The target was a DUF424 family protein from a Candidatus Woesearchaeota archaeon, possibly a single domain of it. The binder was a 64-residue minibinder built around two helices. Every structure and binding outcome here was computed, not measured, and would need experiments to confirm it.

Target sequence: MRCVRSKTSCKIIYIIKIYARLLSHTMMIVKIHKCPDGRKVIAVCDPDVLGKKFEKGELQLDLTTDFYKGEEKDKDELLAEIRKGSCNVNIAGKKSVAFFVESKIIEEDNIIEVDGVPHAQAVIIMDD

Starting design: QRSILEKLEFLEDQVEIIAKHNPGMLPFVMNTVRYYETKAEKEGENEEAEEIIESIKSILRRLQ

Predicted starting complex, target first:
Amino acid sequence: MRCVRSKTSCKIIYIIKIYARLLSHTMMIVKIHKCPDGRKVIAVCDPDVLGKKFEKGELQLDLTTDFYKGEEKDKDELLAEIRKGSCNVNIAGKKSVAFFVESKIIEEDNIIEVDGVPHAQAVIIMDD
Amino acid sequence: QRSILEKLEFLEDQVEIIAKHNPGMLPFVMNTVRYYETKAEKEGENEEAEEIIESIKSILRRLQ
């Protein structure tokens, strides 16, 4: 019955909305990958998912790689990095995804859940 | 608000870099492309978006 899958997806969205209301003290792990041409990919994840792997079907969300091994930043520090220039953000975890939803950078339709962990990828375009 | 076309062009330029740093992200890139395709259809930018989307899909096929 397909209703069970629908309820599971609604649960993660509900949790994200709760965390969005409680963001004032959220710390995220942030890694900036700069390309030779100056464009960047910013990896953002919750501290409690770093170093773990999550699987659902053929999807694997692998947080064991150097891609996510960054430094702790609060919301203001992260926004400062984002404002420096256009980037691709790669976001994993309930708290990190909630921050980007609250900031209106991503929408619920942008989110994939892998083994209870939300993930989103988005392009942020900044004026020079 | 930035156009979906600008976001698709930016993503097109970064697919290889994303794959280099984390090849496991390629299926998630397709989800992002699908999301932007839906947004482009709702905003009436289908024809131009289709060209960029096909280019991204071509890059992804090459990287498999």

The site was mostly a face of β-strands, with nonpolar residues such as C35, L59, I112, V114 and V123 lying among polar ones such as R39, N88, H119 and Q121. Loops supplied F67 and I125, and a short helix supplied D109 and N110. In the starting model, helix 1 of the binder placed K7, F10, D13, Q14, I17 and H21 against this face. Helix 2 contributed F28, N31, T32, Y35, Y36 and K39. Each variant below was made from the running best, which at first was the starting design.

### F to L at position 10

Entry for F to L at position 10, on helix 1; relative to the running best, predicted binding deteriorated, so F10 stayed. F10 had packed against the target's R39, S86, C87, N88, V123 and I125. L10 kept only R39, V123 and I125. The contacts narrowed, but they did not settle why the prediction fell.

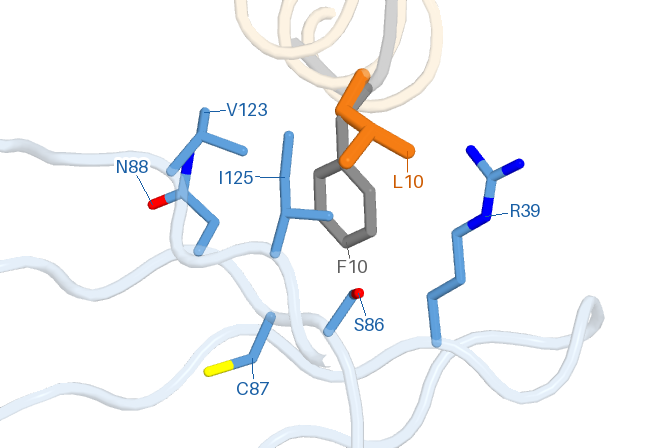
F to L at position 10, with the old side chain in gray, the new one in orange and target residues including R39, N88 and V123 in blue. In every panel, a dashed line is a polar contact in that particular model; the text counts only contacts that most of the models share.

### F to W at position 28

Regarding the target, the F to W variant at position 28 was predicted to be a far worse binder than the running best, and it was dropped. F28, on helix 2, had packed on the target's L59, Q60, I112, V114 and H119. The model found no reliable placement for the W28 variant, so its contacts could not be compared. One inference is that the larger tryptophan was too bulky for this pocket.

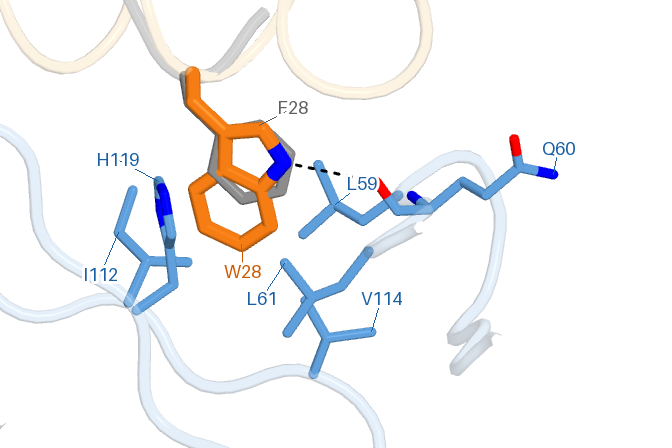
F to W at position 28, beside target residues L59, I112, V114 and H119.

### F to V at position 10

In silico, F to V at position 10 should leave affinity for the target about the same, and F10 was kept. V10 touched only the target's R39 and V123, losing S86, C87, N88 and I125. Nearby, the binder's E6 and K7 picked up packing on I125, which may have offset the loss.

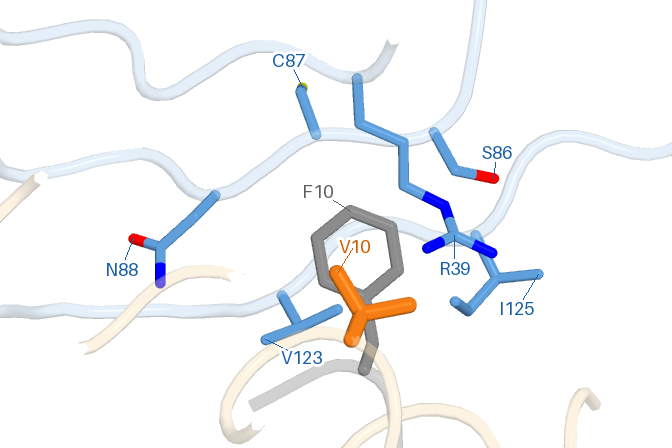
F to V at position 10, beside target residues R39, C87, N88 and V123.

### R to M at position 2

With R to M at position 2, the binder may well bind the target less avidly, so the mutation was not carried forward. R2, in the loop before helix 1, had packed on the target's I125, while M2 held no steady contact. On helix 2, T32 also lost its hydrogen bond to Q121. The lost contacts are a plausible reason for the drop.

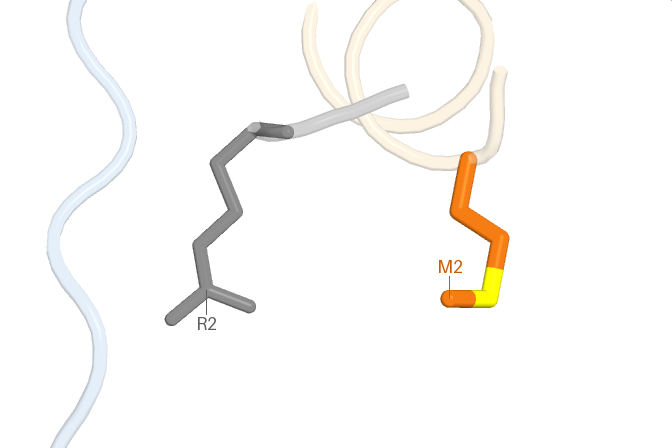
R to M at position 2, with the old binder laid onto the new pose and no target residue close enough to be drawn.

### Q to D at position 14

Entry for Q to D at position 14, on helix 1; relative to the running best, predicted binding persisted about unchanged, and Q14 stayed. Its side chain had hydrogen-bonded to the backbone of the target's K40. D14 instead formed a salt bridge with R39 and packed on V41 and N88. The new charge pairing probably made up for the lost hydrogen bond.

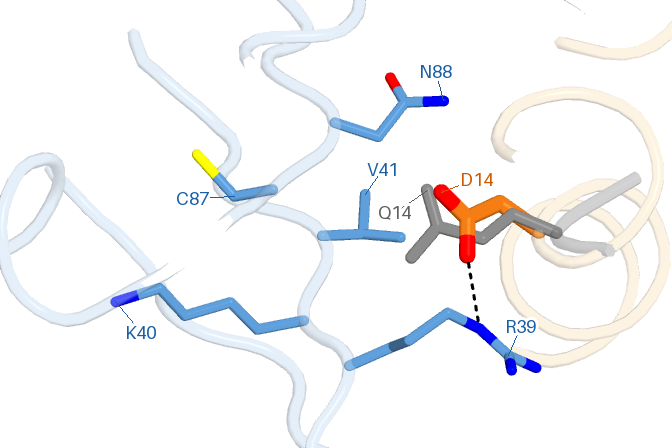
Q to D at position 14, beside target residues R39, K40, V41 and N88.

### K to E at position 7

Regarding the target, the K to E variant at position 7 was predicted to be a far worse binder than the running best, and it was rejected. K7, on helix 1, had packed on the target's V123. With E7 the model gave no dependable pose. The target's chain ends in two aspartates just past I125, so a negative charge at this end of the helix may have been unwelcome.

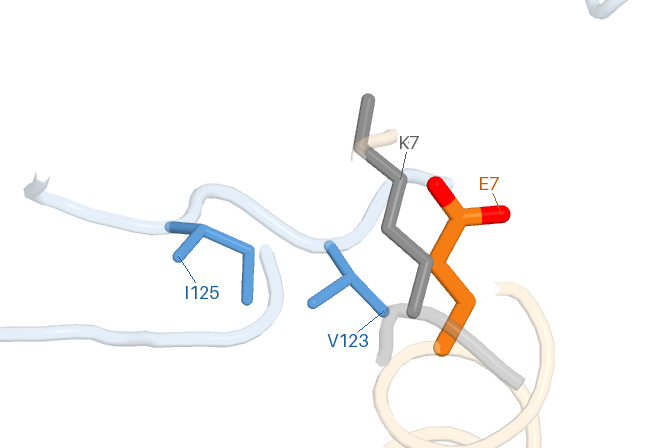
K to E at position 7, beside target residues V123 and I125.

### F to L at position 28

In silico, F to L at position 28 should raise affinity for the target, and L28 entered the running best. The side chain gave up Q60 and V114 but kept L59, I112 and H119 and added L61. The backbone of L28 also hydrogen-bonded to Q121. A plausible reading is that leucine's smaller, flexible side chain suited this largely nonpolar pocket better than an aromatic ring.

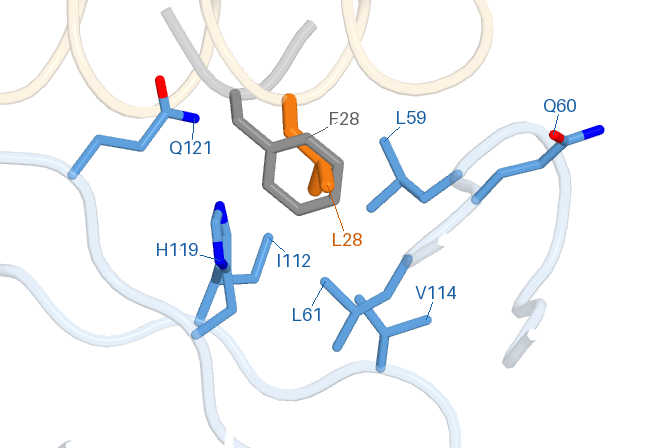
F to L at position 28, beside target residues L59, L61, I112, H119 and Q121.

### P to G at position 27

With P to G at position 27, the binder may well bind the target far less avidly, so P27 was retained. This residue, at the start of helix 2, made only slight contact with the target's E58 and L59, and G27 kept only a trace of L59. Contact loss therefore explains little. Glycine is much more flexible than proline, so the start of the helix may have been less well held.

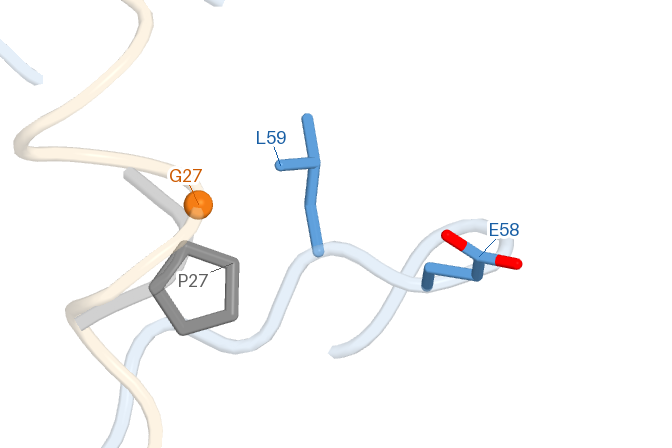
P to G at position 27, beside target residues E58 and L59.

### E to R at position 6

Entry for E to R at position 6, on helix 1; relative to the running best, predicted binding improved, and R6 was carried forward. Both side chains packed on the target's I125, so the listed contacts did not explain the gain. The swap from negative to positive charge may have suited the acidic end of the target's chain.

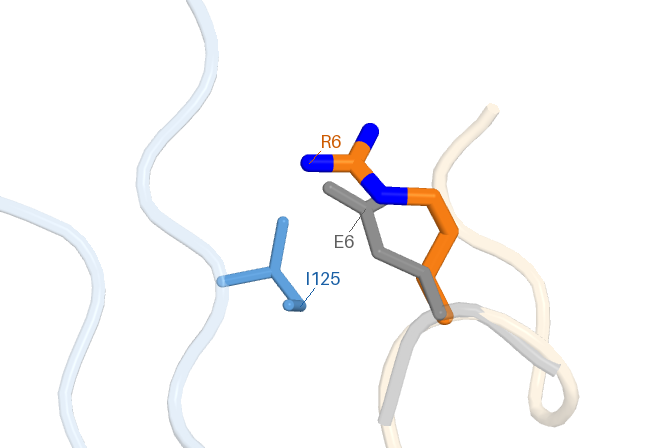
E to R at position 6, beside target residue I125.

### F to I at position 10

Regarding the target, the F to I variant at position 10 was predicted to be a far worse binder than the running best, and F10 stayed. F10 now packed on R39, S86, V123 and I125, with its backbone hydrogen-bonded to N88. I10 kept only R39 and V123. The binder's R6 also came close to the target's R39, and repulsion between these like charges may have contributed.

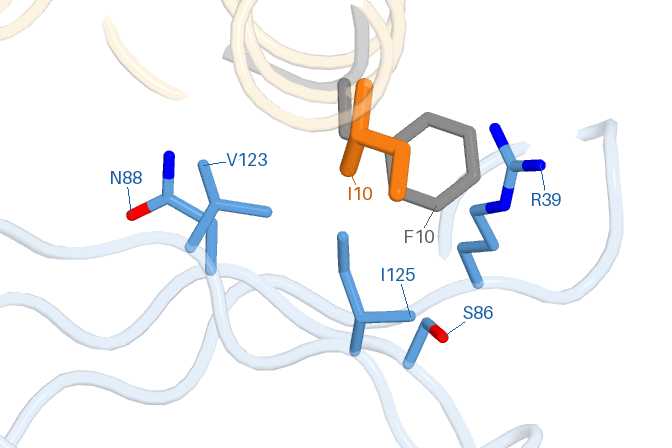
F to I at position 10, beside target residues R39, S86, N88, V123 and I125.

### H to E at position 21

In silico, H to E at position 21 should strongly lower affinity for the target, and H21 was kept. Near the end of helix 1, H21 packed on the target's H33 and F67, hydrogen-bonded to D66, and made a backbone hydrogen bond to T65. E21 kept the packing but lost both hydrogen bonds. A likely reason is that its negative charge was poorly placed beside D66.

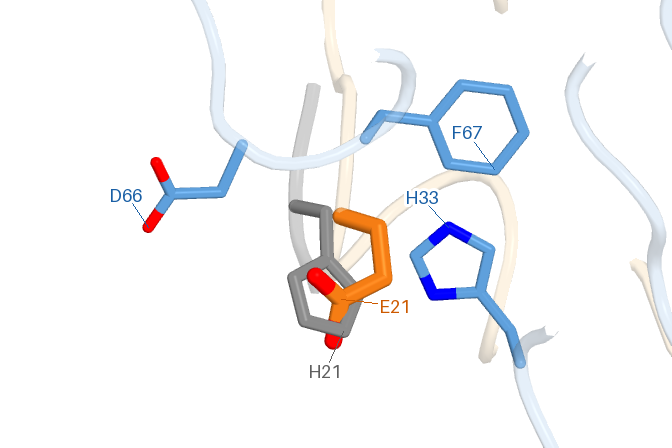
H to E at position 21, beside target residues H33, D66 and F67.

### Q to F at position 14

With Q to F at position 14, the binder may well bind the target far less avidly, so the mutation was dropped. In the running best, Q14 hydrogen-bonded to N88, N90 and the backbone of V89, and packed on V41, N88, N90 and Q121. F14 packed on C35, R39, K40 and V41 instead. The ring's bulk may have been hard to accommodate.

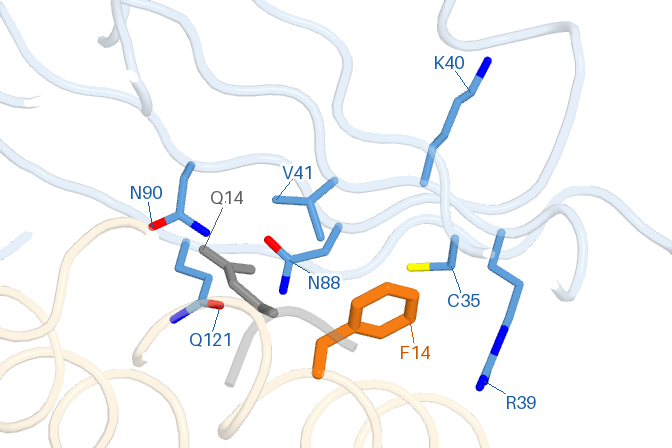
Q to F at position 14, beside target residues C35, R39, V41, N88 and N90.

### N to F at position 22 and M to R at position 25

Entry for N to F at position 22 with M to R at position 25; relative to the running best, predicted binding deteriorated, and neither was kept. N22, in the loop between the helices, lost its hydrogen bonds to T65 and the backbone of D62, while F22 packed on H33, C35, V41 and F67. On helix 2, M25 had packed on L61, D62 and Y68. R25 packed on F67 and hydrogen-bonded to Y68 and H119. The whole pose shifted, so the blame cannot be divided.

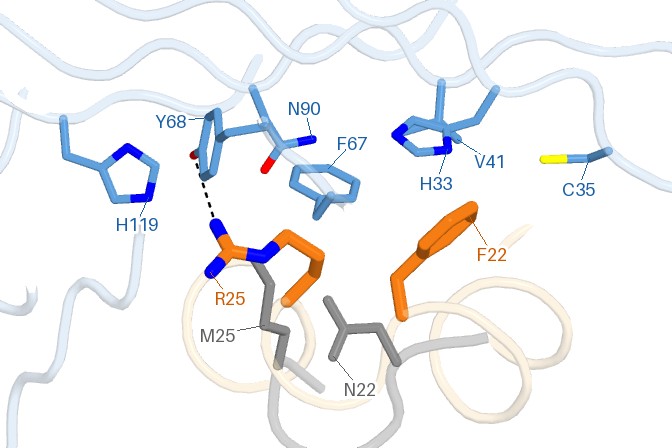
N to F at position 22 and M to R at position 25, with the old binder laid onto the new pose beside target residues H33, V41, F67, Y68 and H119.

### I to V at position 17 and L to F at position 28

Regarding the target, the variant with I to V at position 17 and L to F at position 28 was predicted to be a far worse binder than the running best, and both mutations were dropped. On helix 1, I17 had packed on H33, C35, V41 and F67, and the smaller V17 reached only C35. F28 regained Q60 and V114 but lost the backbone hydrogen bond to Q121. Lost coverage at position 17 may have mattered, though the pair was never separated.

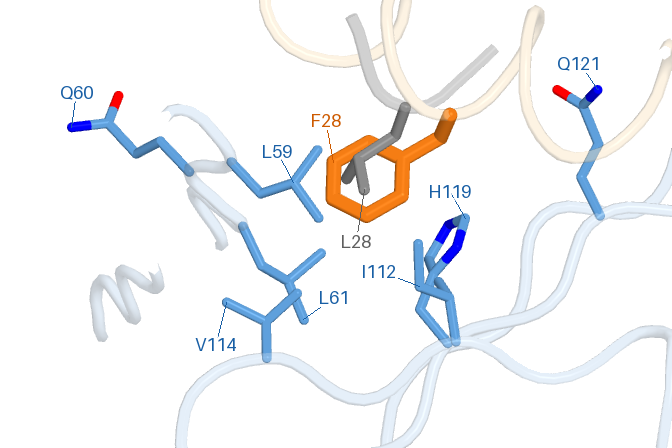
L to F at position 28, from the variant that also carried I to V at position 17, beside target residues L59, Q60, I112, V114 and Q121.

### R to Y at position 2 and K to S at position 7

In silico, R to Y at position 2 with K to S at position 7 should strongly lower affinity for the target, and R2 and K7 stayed. Y2 held no steady contact, whereas R2 had packed on I125. S7 kept V123 but lost I125. Together the mutations removed two positive charges near the target's acidic end, a possible reason, but their effects cannot be told apart.

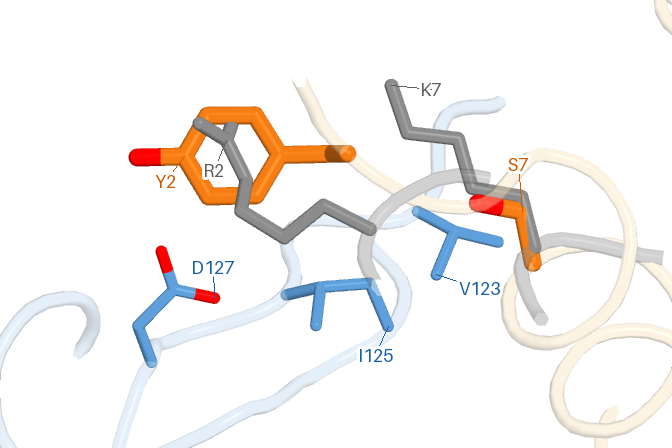
R to Y at position 2 and K to S at position 7, beside target residues V123, I125 and D127.

### M to L at position 25

With M to L at position 25, the binder may well bind the target far less avidly, so M25 was retained. M25 had packed on L61, D62 and Y68. L25 kept Y68 but exchanged the other two for F67 and H119. The number of neighbors barely changed, so the contacts offer no clear reason. Leucine's shorter, branched shape may have fitted less well.

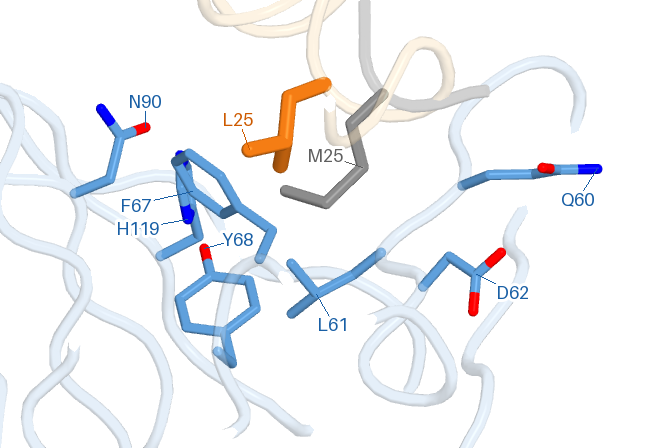
M to L at position 25, beside target residues L61, D62, F67, Y68 and H119.

### Q to A at position 14 and N to S at position 22

Entry for Q to A at position 14 with N to S at position 22; relative to the running best, predicted binding improved, and both were carried forward. A14 gave up the hydrogen bonds of Q14 and packed only on N88. S22 kept its hydrogen bond to T65 and its packing on T65 and F67, losing only the bond to the backbone of D62. F10 regained packing on C87 and N88. Smaller side chains may have let the helix sit better, but the gain belongs to the pair.

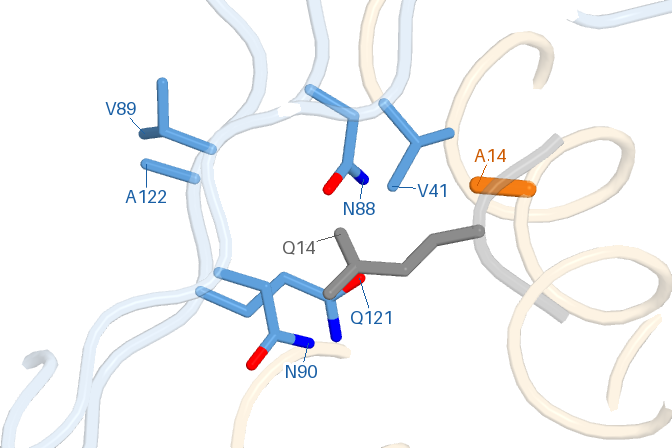
Q to A at position 14, from the variant that also carried N to S at position 22, beside target residues V41, N88, V89 and N90.

### The overall best design

The last variant was the overall best, predicted to bind far better than the starting design. It carried R6, A14, S22 and L28. In its model, R6 also formed a salt bridge with the target's D127.

Best design: QRSILRKLEFLEDAVEIIAKHSPGMLPLVMNTVRYYETKAEKEGENEEAEEIIESIKSILRRLQ

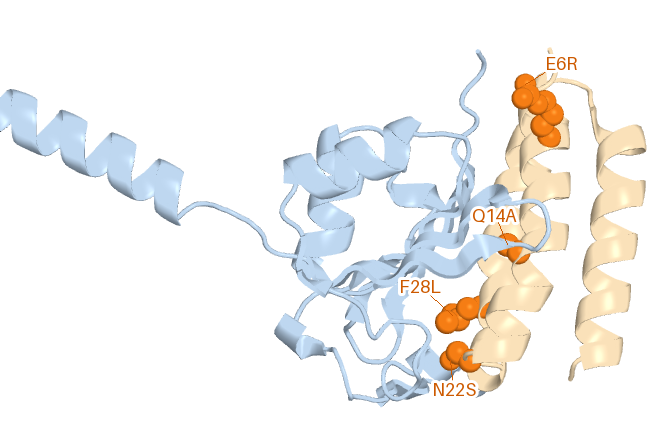
The whole complex, with the target in pale blue, the binder in pale orange and the side chains that differ from the start as orange spheres.

### What this target wants from a binder

The predictions favored a positively charged start to helix 1. R6 helped, E7 was strongly disfavored, and replacing R2 cost binding. K7 looked worth keeping too, though serine there was tried only alongside a change at position 2.

At position 10, phenylalanine was never beaten. Valine matched it in the starting background, while leucine and isoleucine did worse, so size alone is not the rule. Position 14 seemed to want a small or polar residue and not a bulky ring: aspartate held level, and alanine was part of a winning pair. H21 suited its place between H33, F67 and D66, where a negative charge should be avoided. I17 filled a nonpolar patch, but the case against valine is confounded.

In the loop, a small polar residue at position 22 that can hydrogen-bond to T65 looked suitable, with the same doubt about shared credit. P27 deserved to stay despite its few contacts. M25 outperformed leucine, and arginine failed only in combination. L28 suited the pocket around L59, L61 and H119 better than phenylalanine, and tryptophan was strongly disfavored. Farther along helix 2, the untested N31, T32, Y35, Y36 and K39 supplied polar contacts to N110, Q121, E107 and V123, and are reasonable to preserve.